Designing a nanobody against a GIY-YIG domain-containing protein

The target was a GIY-YIG domain-containing protein with this sequence: MRNKRDTYVYELFDSRKIVYIGITDDLERREQEHLGEGKKFTSIRTMSPKLTKESALEREDERISQYQKGHNGRTPKYNKK

The starting nanobody, numbered sequentially rather than by an antibody scheme, was: QVQLVETGGGLVQAGGSLRLSCAASGNISNIIETGWFRQAPGKQRELVAAITSDGGIKYADSVKGRFTISRDNTKGSVYLQMNSLKPEDTAVYYCAASVKGRGNLLIRYWGRGTQVTVSS

Backbone model:
């Protein structure tokens, strides 16, 4: 269970702009949750193969940090600060 | 990038028919599945019908026997023929296209939607 590779790092896009960075073990369910919350996006894209949850969390954090370096410290539109 | 544009929505009386079209442009050669989803106000977006690149087809139970999905392989357009329409079919209809990239890369693209309204 702890070492199971079942987790994607993924991003939501509005055209070419990243609007959310997250992880999930069920891409379709998570996409439905985002749509139900009223988020506006034109695509969802996995950004990793399936990883352990621990590895996915680490990569998610690295990806958010990378985004912040290019955006004056801001997180993507739909990520909490 | 793939762009999807839905056309063919409108107002129709119960028992009537509409045909929706989904035009795809951009890097469309890697599309493995195209489908129609619909969303009524206050409800979750739900699958209506899908067609895979190898010709597999599935339908939601609520539309079986009334709706037909098809693809024009020369143009890459995907269609939804909707017959025997009911007020319960009223929703925004969205085209979605799924792409499988190298490794386990998965991408789903969405169109902006087209309104279908079925009056009683």
């Amino acid at each position: 269970m702890r070492n199971k590779r079942d987790t994607y790092v993924y991003e939501l896009f509005d055209s070419r702009k990243i609007v959310y960075i997250g992880i999930t073990d069920d891409l379709e369910r998570r996409e439905q949750e985002h749509l139900g919350e009223g988020k506006k996006f034109t695509s969802i894209r996995t950004m990793s193969p399936k990883l352990t949850k621990e590895s996915a969390l680490e990569r998610e954090d690295e990806r958010i940090s990378q985004y912040q370096k290019g955006h004056n410290g801001r997180t993507p539109k739909y990520n909490k600060k | 990038q793939v762009q999807l544009v839905e056309t063919g929505g409108g107002l129709v009386q119960a028992g009537g028919s509409l045909r929706l079209s989904c035009a795809a442009s951009g890097n469309i050669s890697n599309i493995i599945e195209t489908g129609w989803f619909r969303q009524a106000p206050g409800k979750q977006r739900e699958l209506v019908a899908a067609i895979t690149s190898d010709g597999g087809i599935k339908y939601a139970d609520s539309v079986k026997g009334r709706f037909t999905i098809s693809r024009d392989n020369t143009k890459g357009s995907v269609y939804l023929q909707m017959n025997s329409l009911k007020p319960e079919d009223t929703a925004v209809y969205y085209c979605a296209a799924s792409v499988k990239g190298r490794g386990n890369l998965l991408i789903r693209y969405w169109g902006r939607g087209t309104q279908v309204t079925v009056s009683s």

All structures and changes in binding described here were computed predictions, not measurements.

The first trial made two replacements in the binder's CDR3 loop, K100R and L105G, and the model said they strengthened the interface. Position 100 had no lasting contact with the target as either lysine or arginine. Leu105 had rested against the target's Arg45, whereas Gly105 only grazed its Tyr8 and Thr46. The contacts did not explain the gain, though glycine may have let the loop bend more easily. This variant became the current lead.

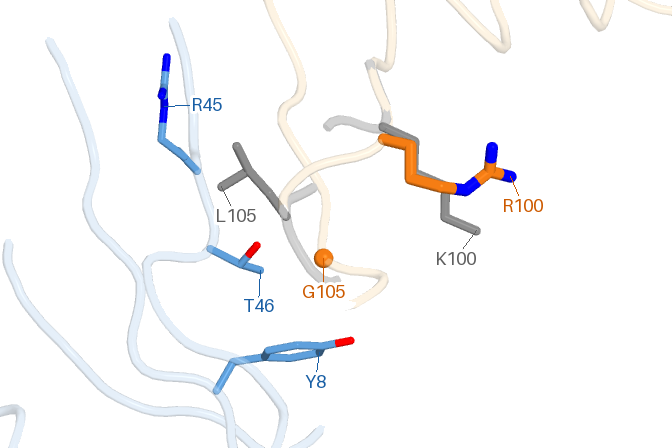
L105G and K100R with the target's Tyr8, Arg45 and Thr46, showing old side chains in gray, new ones in orange and target residues in blue. The close-ups each come from a single predicted structure, whose polar contacts are dashed; the text counts only contacts that most of the models share.

Next came G105T with R108Y, and predicted binding was far weaker than the current lead's. The binder's Arg108, also in CDR3, had formed salt bridges with Glu28 and Glu31 on a target helix, which neutral tyrosine could not do. The nanobody adopted a different pose, with Tyr108 against the target's Ser43 and Arg45, and Thr105 hydrogen-bonded to its Glu31. These new contacts apparently did not replace the charge pairing.

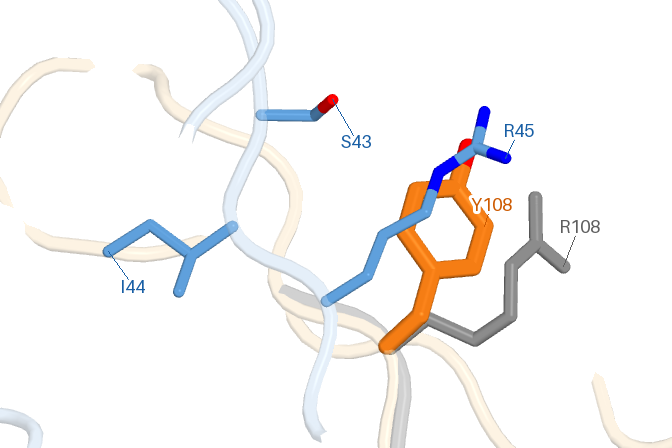
R108Y with the target's Ser43, Ile44 and Arg45, the old binder laid onto the new pose.

The variant carrying I107L and R108Y was predicted to bind far less strongly than the current lead. Before the change, the binder's Ile107 lay against the target's Arg45 and its Arg108 paired with the two glutamates. Afterward, the model could not place the nanobody reliably. Losing the positive charge seemed a likelier cause than exchanging two similar hydrophobic side chains.

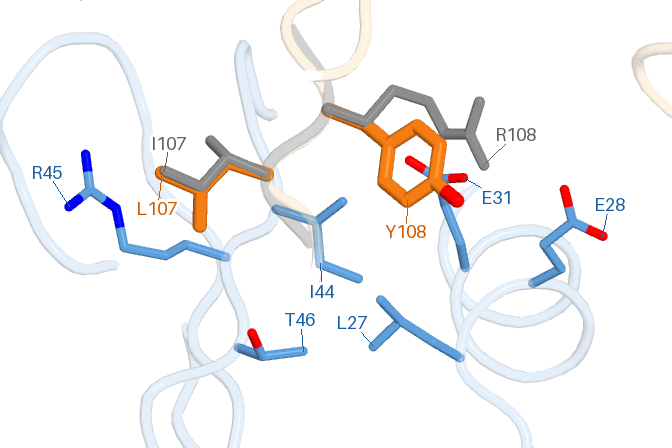
R108Y and I107L laid onto the earlier pose, with the target's Leu27, Glu28, Glu31 and Ile44 through Thr46.

With G105L and Y109F, the modelled complex was much less tight. The restored Leu105 touched the target's Thr46 and Ser48, and the binder's Phe109 sat against Ser43 as the tyrosine had. More contact at position 105 therefore brought no evident benefit. A side chain there may have hindered the loop, although the missing tyrosine hydroxyl could also have mattered.

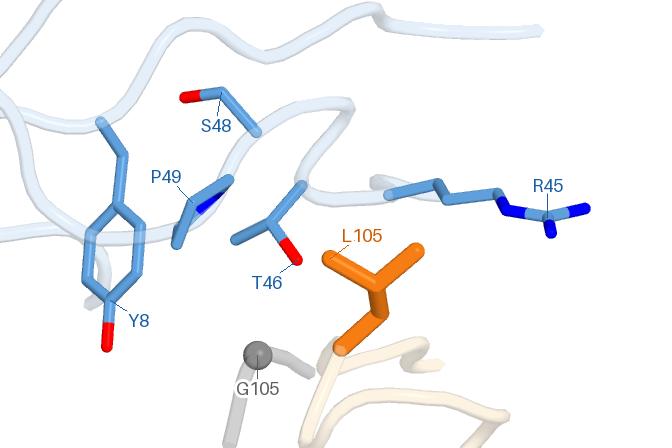
G105L with the target's Tyr8, Arg45, Thr46, Ser48 and Pro49.

Compared with the current lead, R102P with I107S was predicted to bind about equally well. The binder's position 102 had no persistent contact before or after, and Ser107 still lay against the target's Arg45. This suggested that position 107 did not need a large hydrophobic group. The current lead stayed as it was.

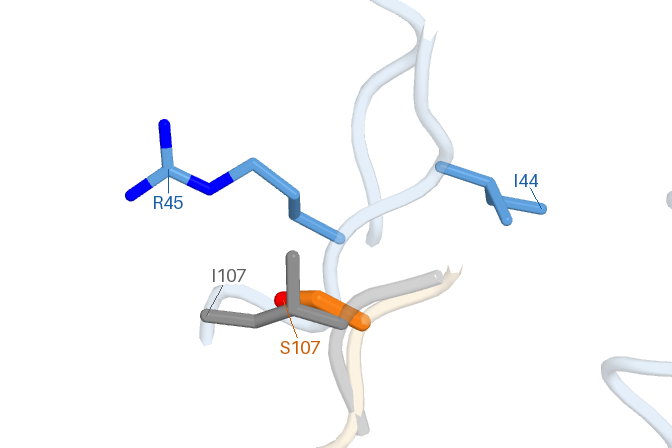
I107S with the target's Ile44 and Arg45.

The computed effect of G105N with L106Q was strongly unfavorable. The binder's Leu106 had touched the target's Leu27 and hydrogen-bonded through its backbone to Thr46. In a shifted pose, Gln106 paired with the backbone of Ile44 instead, and Asn105 hydrogen-bonded to Glu31. The binder's own Arg45, in the framework, lost its bond to the target's Gln32. The loop seemed to have slipped along the target strand into a poorer alignment.

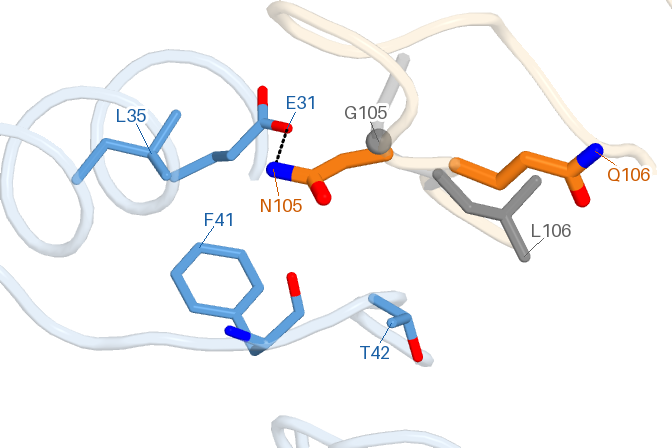
L106Q and G105N with the target's Glu31, Leu35, Phe41 and Thr42, the old binder laid onto the new pose.

The model said I107G with R108H greatly weakened the interface, and it found no dependable pose. Glycine removed the side chain that had met the target's Arg45. Histidine is shorter than arginine and mostly uncharged at neutral pH, so it was probably a poor partner for the target's Glu28 and Glu31.

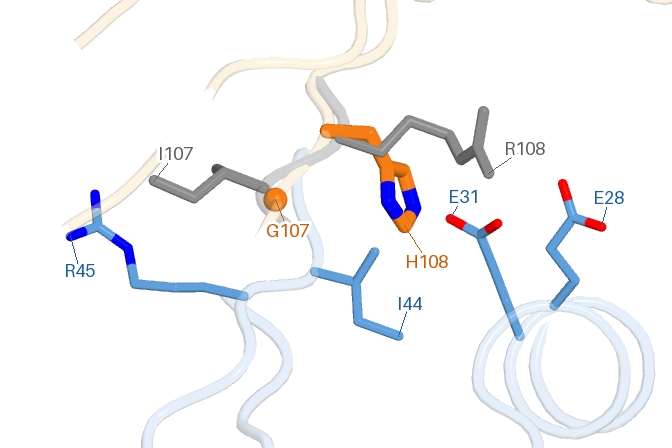
R108H and I107G laid onto the earlier pose, with the target's Glu28, Glu31, Ile44 and Arg45.

For L106P with I107G, predicted binding was stronger than the current lead's. Pro106 kept the backbone hydrogen bonds to the target's Thr46 and rested on Tyr8, while Gly107 only brushed Leu27, Ile44 and Arg45. The binder's Asn104 gained a hydrogen bond to Thr46 and contact with Met47, though the framework bond to Gln32 was lost. A rigid proline between two glycines may have suited the loop's bound shape. Both replacements entered the current lead, and this tolerance of Gly107 pointed to histidine as the previous trial's problem.

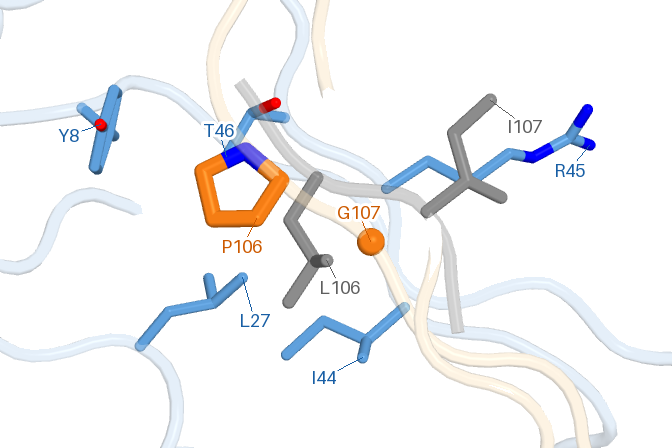
L106P and I107G with the target's Tyr8, Leu27, Ile44, Arg45 and Thr46.

The G105P and Y109W variant was expected to bind much less strongly. In the current lead, the backbone of Gly105 hydrogen-bonded to the target's Thr46 and Ser48. Proline, which has no backbone NH and little freedom to twist, lost those bonds and merely leaned on Thr46. The binder's Asn104 also left Ser48. Trp109 kept the tyrosine's contacts with the target's Ser43 and Arg45, making position 105 the likelier cause.

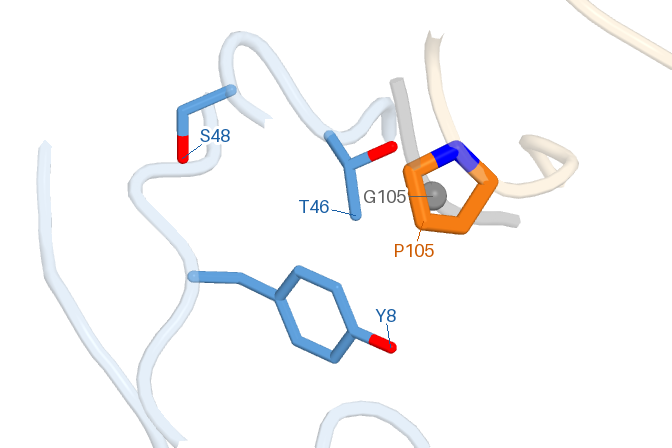
G105P with the target's Tyr8, Thr46 and Ser48.

P106L with R108Q gave a far looser predicted complex, with no reliable placement of the binder. Leucine had already supported backbone bonding to the target's Thr46 in earlier leads, so suspicion fell mainly on position 108. Glutamine can donate hydrogen bonds, but it lacks the charge to form salt bridges with the target's Glu28 and Glu31.

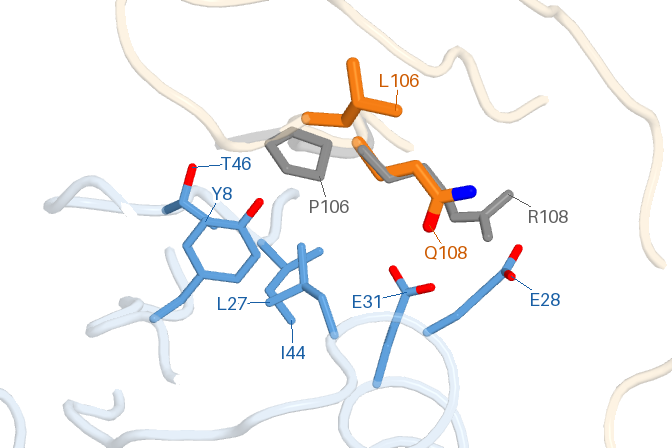
R108Q and P106L laid onto the earlier pose, with the target's Tyr8, Leu27, Glu28, Glu31, Ile44 and Thr46.

Against the current lead, R108Y with Y109I bound far worse in the prediction, and again no convincing pose emerged. The pair removed both the charge facing the target's glutamates and the ring lying across its Ser43 and Arg45. Tyrosine at 108 had now accompanied a large loss with several different partners, which suggested that the charge mattered in its own right.

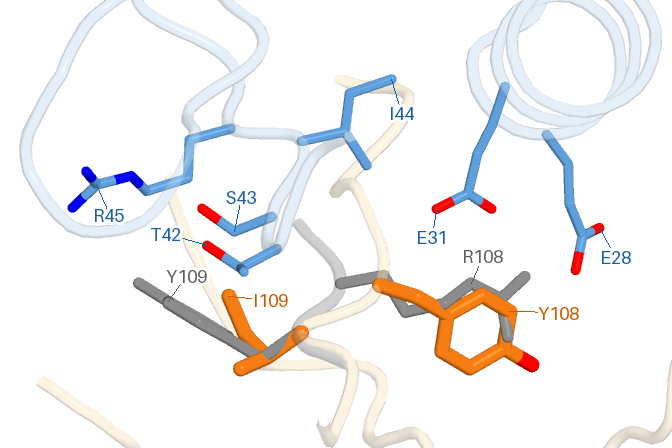
R108Y and Y109I laid onto the earlier pose, with the target's Glu28, Glu31 and Thr42 through Arg45.

N104S with Y109V had an unfavorable effect on computed binding. The binder's Asn104 had hydrogen-bonded to the backbone of the target's Thr46 and Ser48 and touched Met47, but the shorter serine held no contact. Val109 only skimmed Thr42 and Ser43, and Gly105 lost its bond to Ser48. Both smaller side chains seemed to lack the necessary reach.

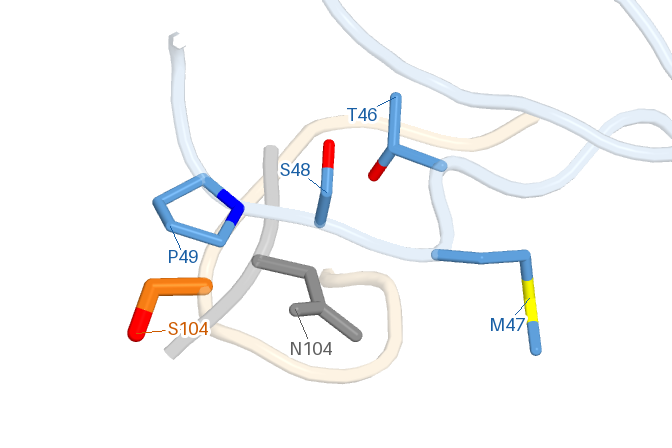
N104S with the target's Thr46, Met47, Ser48 and Pro49.

According to the model, R102P with G103Y strengthened the interface. Gly103 had scarcely reached the target's Pro49, whereas Tyr103 spread across the loop formed by Met47, Ser48 and Pro49, a plausible resting place for a flat ring. Pro102 just grazed Thr46. The binder's Tyr109 gained a hydrogen bond to the target's Arg45 and Pro106 settled against Thr46, while Asn104 let go of Thr46 and Met47. Tyr103 offered the most direct explanation, though it was not tested alone. Both replacements were carried into the current lead.

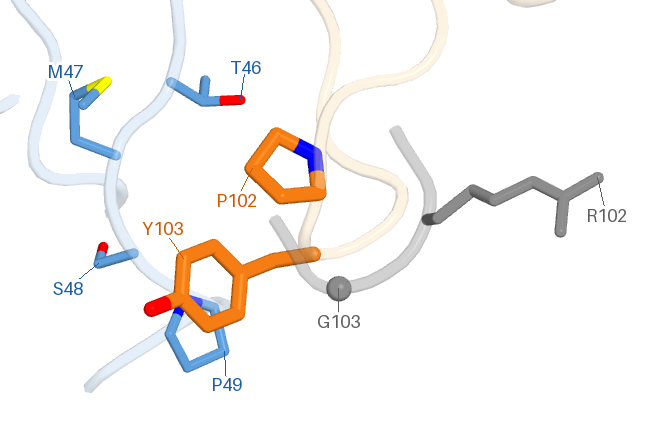
G103Y and R102P with the target's Thr46, Met47, Ser48 and Pro49.

Predicted binding of the Y103V and Y109F variant was weaker than the current lead's. Val103 hardly reached the target's Pro49. Phe109 still covered the target's Ser43 and Arg45 but had no hydroxyl for the hydrogen bond. The binder's Gln1 bonded to that arginine and its Asn104 returned to Thr46 and Met47, evidently without making up the difference.

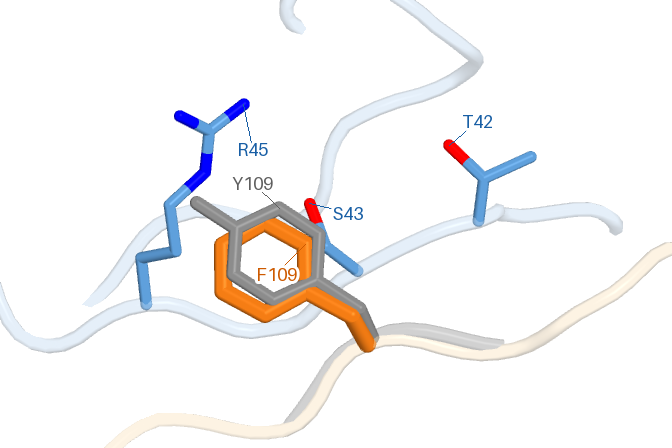
Y109F with the target's Thr42, Ser43 and Arg45.

The G107W and Y109G variant was predicted to bind far less strongly, and its position on the target was uncertain. Tryptophan may have been too bulky where Gly107 had passed close to the target's Leu27, Ile44 and Arg45. Meanwhile, Gly109 gave up both the tyrosine's ring and its hydrogen bond. Either change could have been responsible.

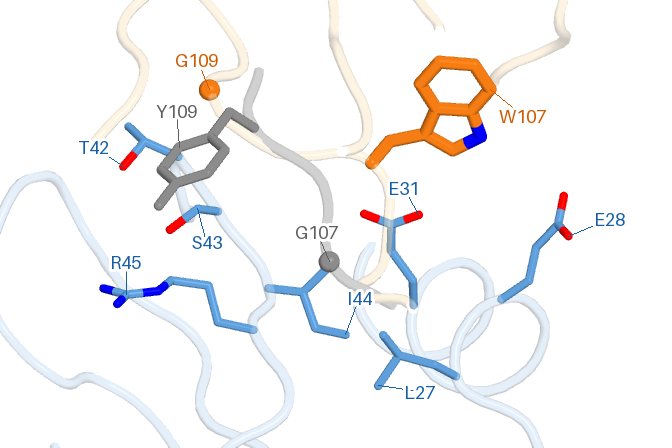
G107W and Y109G laid onto the earlier pose, with the target's Leu27, Glu28, Glu31 and Thr42 through Arg45.

With G105Y and Y109I, the computed complex was much less tight. Tyr105 covered the target from Thr46 to Pro49, but the binder's Tyr103 lost its hold on that same loop, as though the rings competed for one surface. Ile109 made only glancing contact with Thr42 and Ser43. The binder's Arg108 regained a salt bridge to Glu28 that the current lead lacked, but this did not rescue the variant.

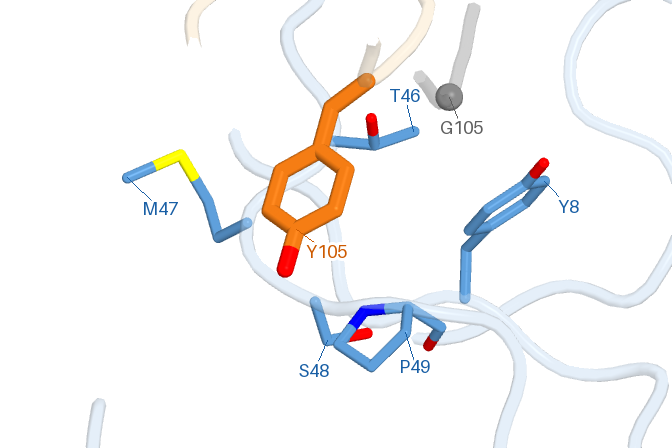
G105Y with the target's Tyr8 and Thr46 through Pro49.

Relative to the current lead, Y103N with G107L was predicted to bind far worse. Asn103 kept none of the tyrosine's contacts with the target loop. Leu107 pressed against the target's Arg45, while the binder's Tyr109 lost its hydrogen bond to that residue and Pro106 lost its backbone bonds to Thr46. Isoleucine had fitted at 107 in earlier leads, so bulk there may have become a problem only in the remodelled loop.

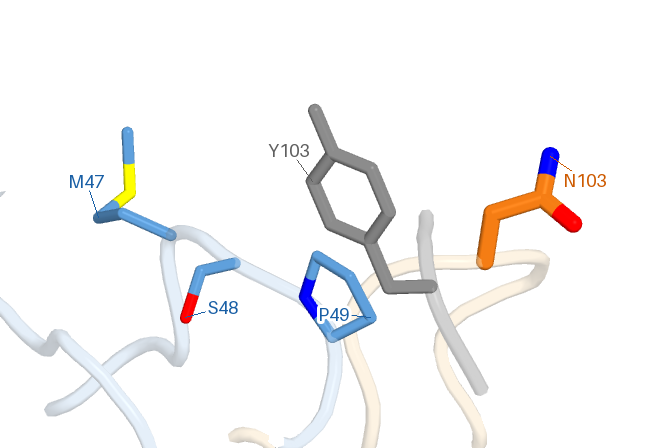
Y103N with the target's Met47, Ser48 and Pro49.

The modelled effect of R108K with Y109S was unfavorable. Lys108 preserved both the salt bridge to the target's Glu31 and the backbone pairing with Ile44, while Ser109 barely reached Thr42 and Ser43. The loss was milder than in any trial with a neutral residue at 108, consistent with positive charge anchoring the pose. The missing tyrosine may have accounted for the decline.

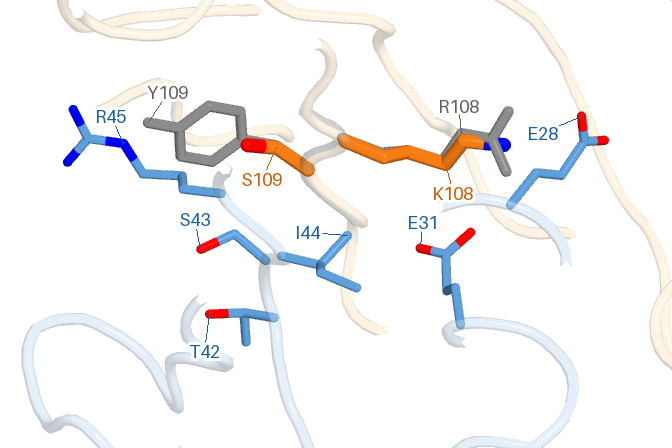
R108K and Y109S with the target's Glu28, Glu31 and Thr42 through Arg45.

The model said P102V with R108Q greatly weakened the interface, leaving no trustworthy pose. The binder's Pro102 had made only slight contact with the target's Thr46, whereas Arg108 had held Glu31 and Ile44. Loss of the charge was again the simplest explanation, although valine could also have altered the loop's shape.

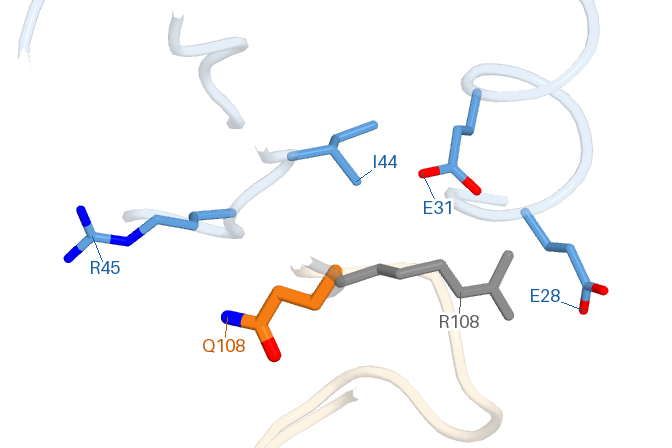
R108Q laid onto the earlier pose, with the target's Glu28, Glu31, Ile44 and Arg45.

The best design overall carried K100R, R102P, G103Y, L105G, L106P and I107G. It was predicted to bind far better than the starting nanobody, with a confidently modelled interface. Its sequence was: QVQLVETGGGLVQAGGSLRLSCAASGNISNIIETGWFRQAPGKQRELVAAITSDGGIKYADSVKGRFTISRDNTKGSVYLQMNSLKPEDTAVYYCAASVRGPYNGPGRYWGRGTQVTVSS

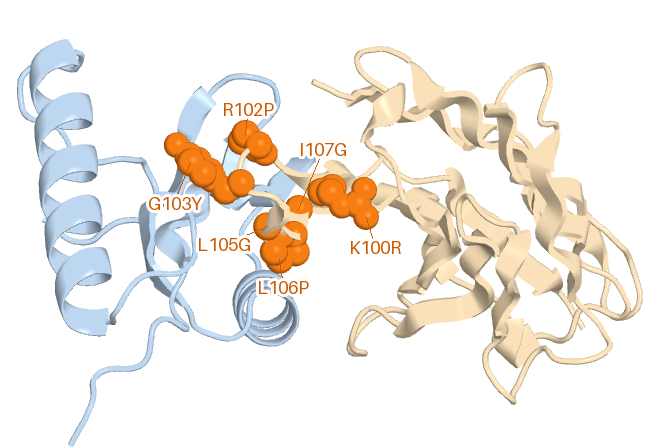
The whole final complex, with the target in pale blue, the binder in pale orange and side chains that differ from the start as orange spheres.

The predictions favored a binder that ran along the target's strand, pairing backbone to backbone through Pro106 with Thr46, Arg108 with Ile44, and the framework's Trp110 with Thr42. The clearest side-chain preference was a long, positively charged residue at binder position 108, facing the target's Glu31. Trp110 also hydrogen-bonded to that glutamate and lay against Phe41, while the binder's Arg45 rested on the target's Leu35. Neither framework residue was varied.

Tyrosine was favored at binder position 103, covering the target's Met47 through Pro49, and at 109, lying across its Ser43 and Arg45 with a hydrogen bond to the arginine. Between them, the predictions preferred a compact Gly105, Pro106 and Gly107, with the proline against the target's Tyr8, Leu27 and Thr46.

The changes to avoid were a neutral residue at 108, a side chain at 105, bulk at 107 next to Pro106, and smaller residues in place of either tyrosine. Because every trial paired two replacements, these preferences were inferred from recurring patterns, and none was shown in isolation.